Mutating an antibody Fv against a bacterial biotin/lipoyl-binding carrier protein

Target, biotin/lipoyl-binding carrier protein (residues unprefixed): MTEVKAELVGNVWKITAKPGDQVAEDDVLMILESMKMEIPVTAPRAGRVSEIRVKETEVVKEGQVLVVLE

Starting Fv (heavy chain H:, light chain L:, each numbered sequentially): VH: QVQLVQSGAEVKKPGSSVKVSCKASGYTFTSYNMHWVRQAPGQGLEWIGVISIRLDSAAYNQKFKGRATITADKSTSTAYMELSSLRSEDTAVYYCARDFYSTRPGVRQSYVWGQGTLVTVSS VL: QIQLTQSPSSLSASVGDRVTITCSASSSVKYIYWYQQKPGKAPKAWIYKTSKLASGVPSRFSGSGSGTDYTLTISSLQPEDFATYYCQQFNYSSSTFGGGTKVEIK

Every structure and binding outcome here is a computed prediction, not a measurement.

1. Problem: H:N33 grazes M37 and E38, and H:Y101 rests on P40 and T42. Is complex formation favoured or disfavoured by H:N33→Q with H:Y101→W? Solution: Strongly favoured, in the prediction, and this becomes the baseline. H:Q33 hydrogen-bonds to the E38 backbone and H:W101 extends to D26, although H:Q109 loses its bond to the D26 backbone. Greater reach probably helps, at either position or both.

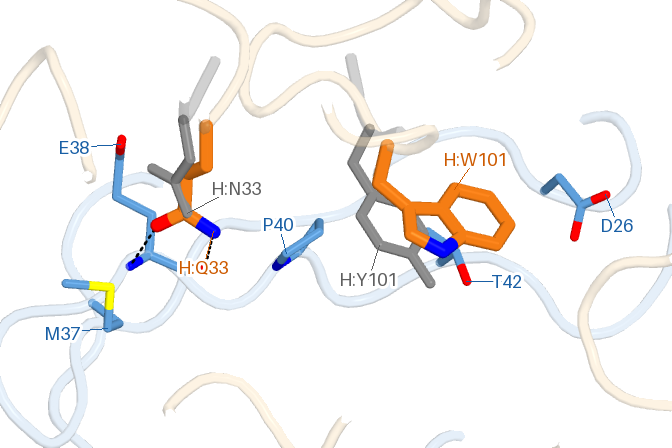
H:Y101→W and H:N33→Q, with old side chains gray, new ones orange, and target D26, M37, E38, P40 and T42 blue. Dashes in these pictures mark polar contacts in a single prediction; a bond that most other predictions lack is treated as absent in the text.

2. Problem: L:K52 salt-bridges E25 and D26, while L:Y92 hydrogen-bonds to E7 and touches L8 and I39. Do L:K52→N and L:Y92→P give better affinity than the baseline has? Solution: No, poorer predicted affinity. L:P92 trades E7 for M35, and L:N52 only skims D26. Losing a positive charge beside two acids is the likely cost.

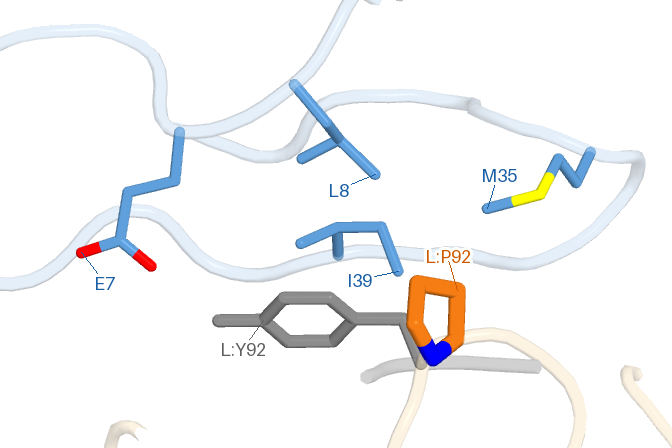
L:Y92→P beside E7, L8, M35 and I39.

3. Problem: H:A58 brushes M37, and L:Y92 contacts E7, L8 and I39. Is weaker binding predicted with H:A58→T and L:Y92→N? Solution: Yes, much weaker binding is predicted. H:T58 remains peripheral, while L:N92 keeps L8 and I39 but loses the E7 bond. A polar amide may suit that hydrophobic patch poorly.

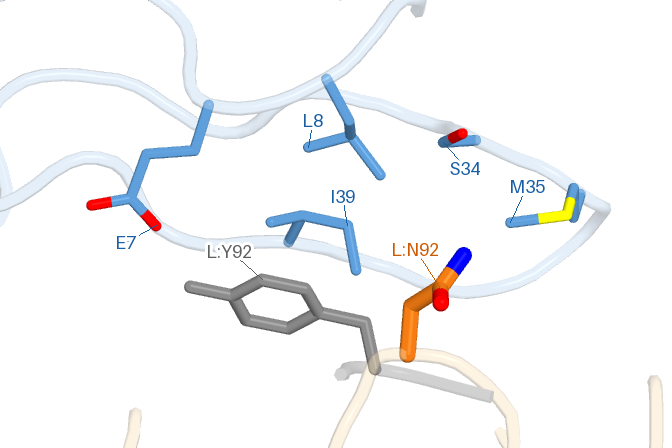
L:Y92→N near E7, L8, M35 and I39.

4. Problem: H:S52 touches M37 and hydrogen-bonds to E38, and H:R108 salt-bridges D26. Briefly: H:S52→T plus H:R108→Y, and binding? Solution: Predicted binding is severely impaired. No reliable pose emerges, so crowding by threonine's methyl group and loss of the arginine's charge remain guesses.

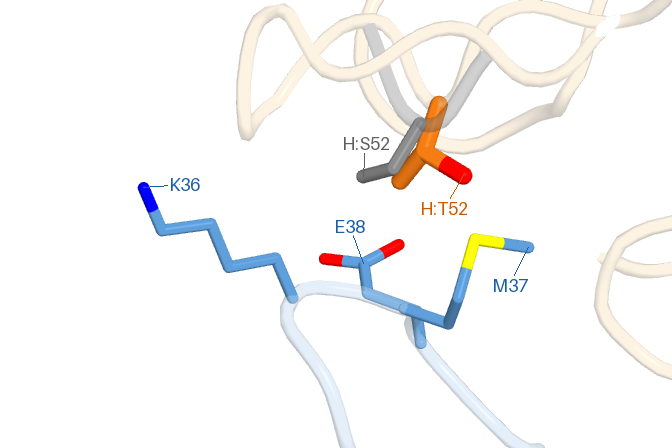
H:S52→T with K36, M37 and E38.

5. Problem: H:S52 engages M37 and E38, and H:P105 lies against T16. Could H:S52→W and H:P105→Y cost the binder some grip? Solution: Yes, the modelled grip loosens. Both rings keep those neighbours, but H:W52 makes no hydrogen bond to E38, and H:Q33 lets go of E38 too. The bulky indole plausibly disrupts this polar cluster.

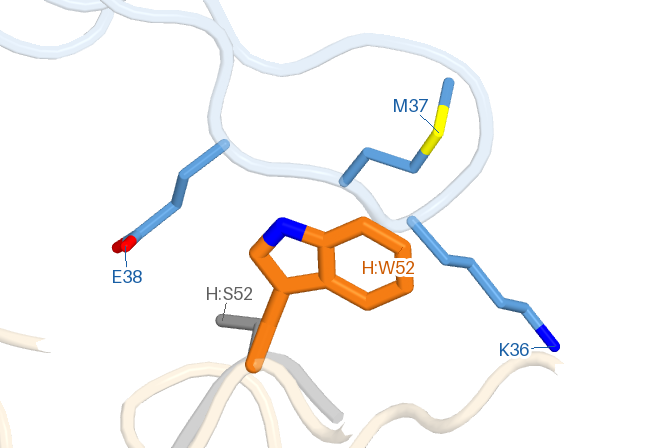
H:S52→W beside K36, M37 and E38.

6. Problem: H:L55 nestles among E33, K36, M37 and E38, while H:A58 scarcely reaches M37. Do H:L55→K and H:A58→M favour or disfavour complex formation? Solution: They are predicted to disfavour it. H:K55 loses M37, H:M58 adds little, and the bond from H:S52 to E38 disappears. Branched leucine may fill this spot better than flexible, charged lysine.

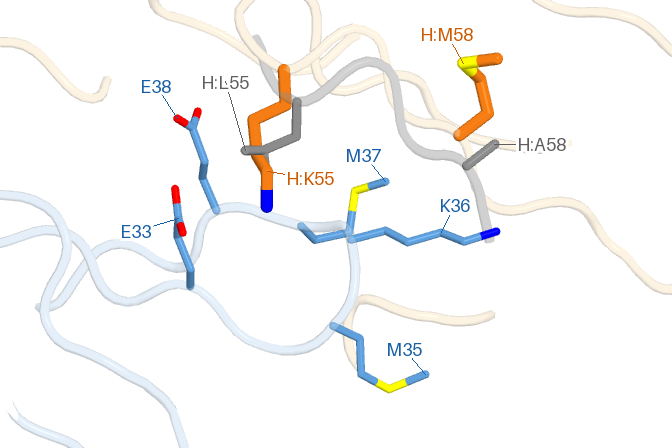
H:L55→K and H:A58→M near E33, K36, M37 and E38.

7. Problem: H:S57 hydrogen-bonds to the K36 backbone, while L:K30 bonds to the E7 backbone and salt-bridges E62. Do H:S57→Y and L:K30→Y give better affinity? Solution: No, computed affinity is poorer. H:Y57 leans on K36 and M37, and L:Y30 touches E7 and hydrogen-bonds to E62. These contacts apparently cannot repay two backbone bonds and a salt bridge.

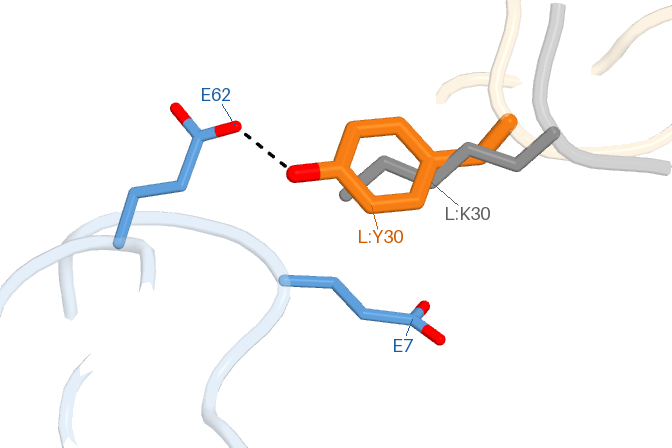
L:K30→Y with E7 and E62.

8. Problem: H:S52 bonds to E38, and H:W101 spans D26, P40 and T42. Would a variant with H:S52→N and H:W101→Y be expected to bind less well than the baseline? Solution: Yes, far weaker binding is expected. The binder cannot be placed with confidence, so no contacts explain the drop or separate the mutations.

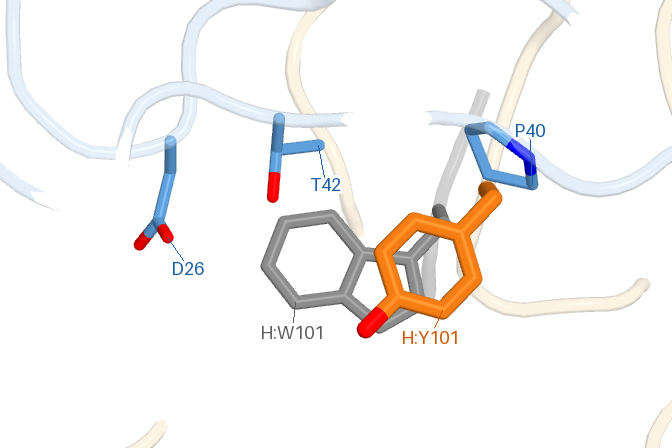
H:W101→Y with D26, P40 and T42.

9. Problem: H:R54 lies against W13 and salt-bridges E33 and E38, while L:N91 grazes M35. In brief, what do H:R54→L and L:N91→V do to binding? Solution: They are predicted to impair it greatly. There is no trustworthy pose to inspect, but leucine cannot form salt bridges, making it the likelier cause.

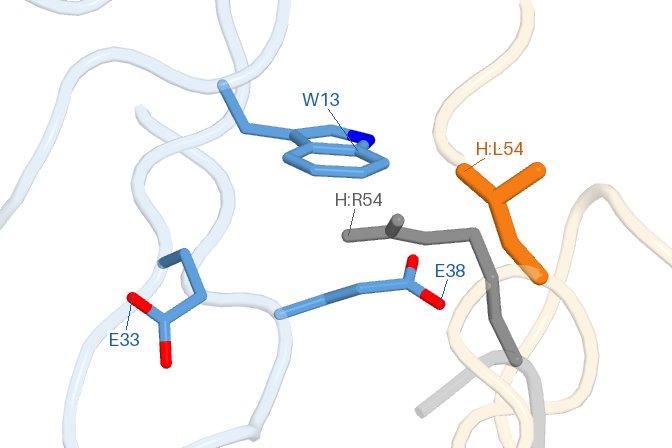
H:R54→L with W13, E33 and E38.

10. Problem: Neither H:Q109 nor L:F90 touches the target consistently. Could H:Q109→N and L:F90→Y loosen the grip? Solution: No, the predicted grip tightens, and both join the baseline. H:N109 hydrogen-bonds to the D26 backbone, while L:Y90 still has no stable contact. The shorter amide may be better placed, though an indirect contribution from L:Y90 is possible.

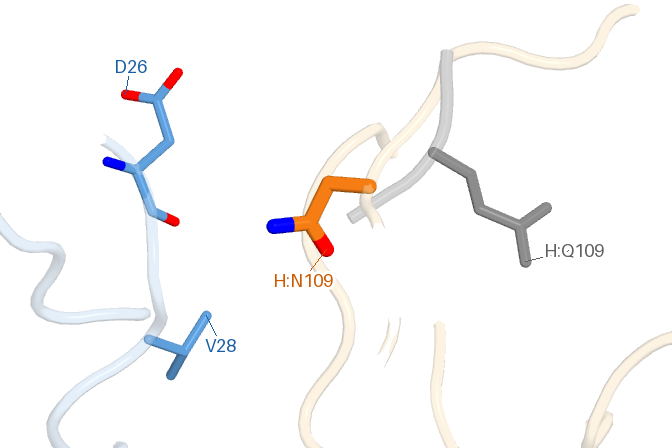
H:Q109→N beside D26 and V28.

11. Problem: H:L55 contacts E33 and K36 through E38, and L:K52 pairs with E25 and D26. Is complex formation favoured or disfavoured by H:L55→K with L:K52→L? Solution: Heavily disfavoured, as modelled. H:K55 gains a salt bridge to E33 but leaves M37 and E38, while L:L52 touches both acids without balancing their charge. Lost packing and lost ion pairs probably both matter.

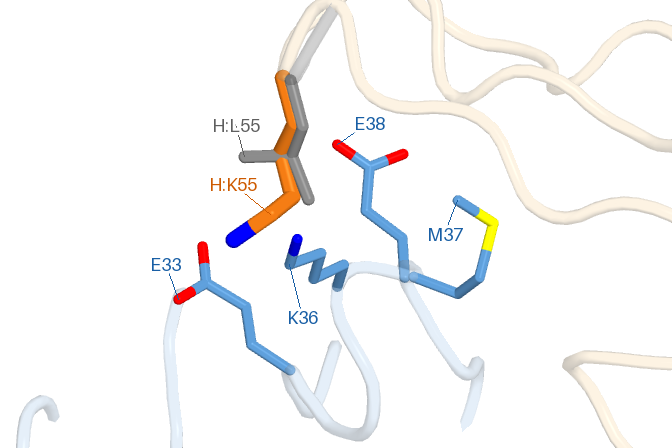
H:L55→K among E33, K36, M37 and E38.

12. Problem: H:R54 bridges E33 and E38 beside W13, and H:P105 touches T16. Do H:R54→E and H:P105→E improve on the baseline's affinity? Solution: No, predicted affinity is far poorer. H:E54 keeps W13 but pairs with K14 instead, and H:E105 finds no lasting partner. Repulsion from E33 and E38 likely outweighs the new salt bridge.

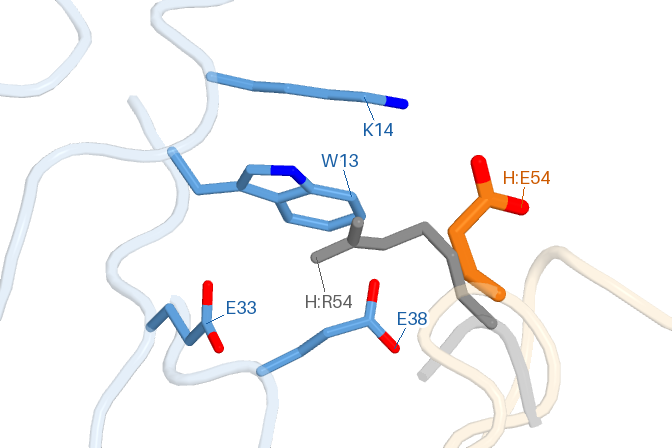
H:R54→E near W13, K14, E33 and E38.

13. Problem: L:Y31 hydrogen-bonds to E7, and L:K52 salt-bridges E25 and D26. Is weaker binding expected from L:Y31→N with L:K52→Y? Solution: Yes, a large loss is predicted. L:N31 disengages, L:Y52 hydrogen-bonds to E25 alone, and H:N109 loses its D26 bond. Asparagine may be too short, and tyrosine a poor substitute for a cation.

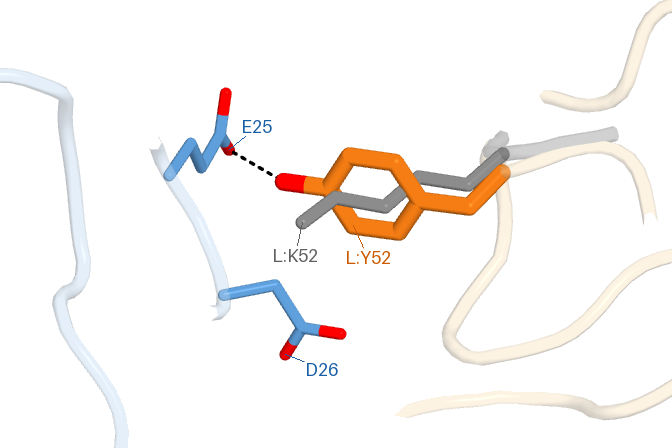
L:K52→Y beside E25 and D26, with the old binder overlaid on the new pose.

14. Problem: H:S102 skims V28, and H:P105 rests on T16. Briefly: H:S102→I plus H:P105→L, and binding? Solution: Computed binding is impaired. H:I102 still hardly meets V28, H:L105 leaves T16, and H:W101, H:T103 and H:N109 each shed a contact. The spread of losses suggests that CDR-H3 shifts, perhaps for lack of proline's stiffness.

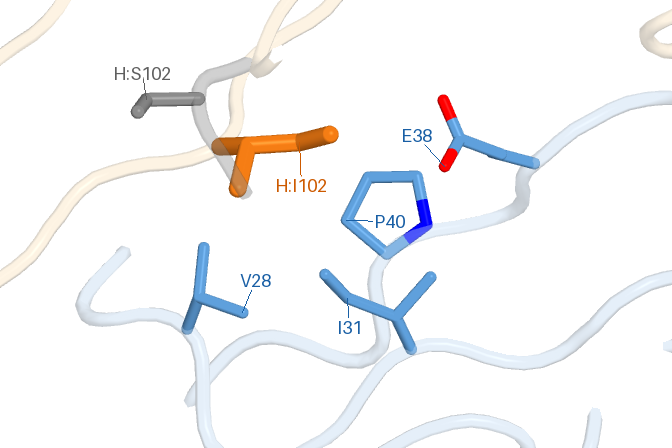
H:S102→I near V28, I31, E38 and P40.

15. Problem: H:V50 touches M37, and in this baseline L:Y92 touches only I39. Could H:V50→I and L:Y92→P cost some grip? Solution: No, the modelled grip tightens, and both are carried forward. H:I50 stays on M37, and L:P92 fits against L8, M35 and I39, suggesting better hydrophobic packing. Step 2's loss may therefore stem from L:K52→N, though proline is never tested alone.

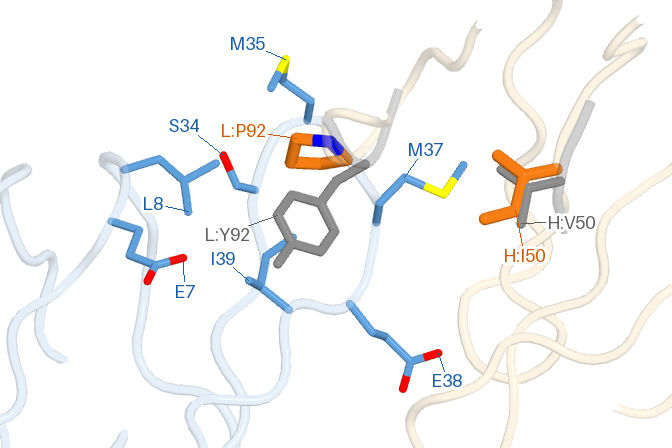
L:Y92→P and H:V50→I beside L8, M35, M37 and I39.

16. Problem: H:Q33 bonds to the E38 backbone, and H:W101 covers D26, P40 and T42. Do H:Q33→P and H:W101→Y favour or disfavour the complex? Solution: They disfavour it sharply in the prediction. H:P33 merely brushes E38, and H:Y101 misses D26. Giving up these gains from step 1 probably explains the fall.

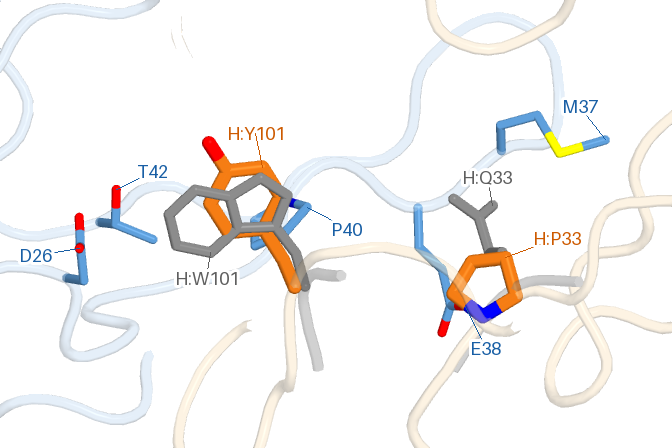
H:W101→Y and H:Q33→P with D26, E38, P40 and T42.

17. Problem: H:R54 pairs with E33 and E38, and H:L55 contacts both acids, K36 and M37. Do H:R54→Y and H:L55→I give better affinity than the baseline has? Solution: No, much poorer predicted affinity. H:Y54 retains only W13, while H:I55 exchanges E33 and K36 for W13. Contact with that ring seems unable to replace the salt bridges.

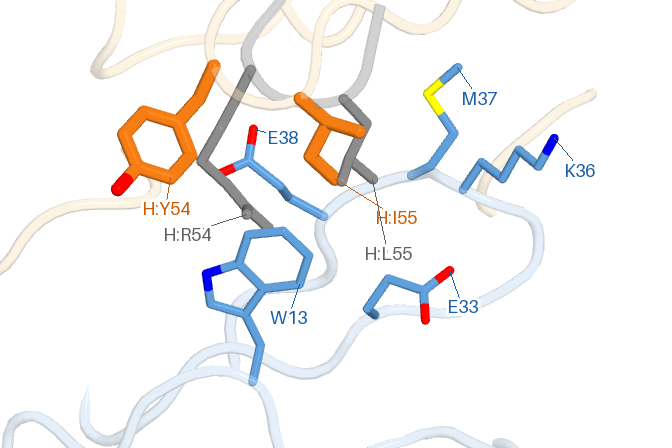
H:L55→I and H:R54→Y near W13, E33, K36, M37 and E38.

The best design comes from step 15 and is predicted to bind far better than the start. It carries H:N33→Q, H:V50→I, H:Y101→W, H:Q109→N, L:F90→Y and L:Y92→P.

Final sequence: VH: QVQLVQSGAEVKKPGSSVKVSCKASGYTFTSYQMHWVRQAPGQGLEWIGIISIRLDSAAYNQKFKGRATITADKSTSTAYMELSSLRSEDTAVYYCARDFWSTRPGVRNSYVWGQGTLVTVSS VL: QIQLTQSPSSLSASVGDRVTITCSASSSVKYIYWYQQKPGKAPKAWIYKTSKLASGVPSRFSGSGSGTDYTLTISSLQPEDFATYYCQQYNPSSSTFGGGTKVEIK

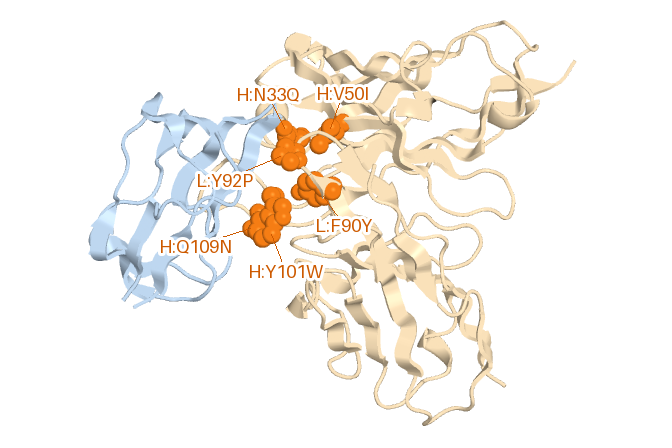
The final complex, with the target pale blue, the binder pale orange and the mutated side chains as orange spheres.

What does this target want? Because the mutations come in pairs, each position's role is an inference. The predictions favour cations facing its acids: H:R54 for E33 and E38, and L:K52 for E25 and D26. They favour hydrogen bonds to its backbone from H:Q33 at E38, H:S57 at K36 and H:N109 at D26, along with small H:S52 bonding to E38 and L:Y31 to E7. They also favour nonpolar packing, with H:I50 and H:L55 on M37, L:P92 on L8, M35 and I39, and broad H:W101 across D26, P40 and T42.

They argue against removing either positive charge, enlarging H:S52, putting lysine in place of H:L55, replacing H:P105, or trading backbone hydrogen bonds for aromatic bulk.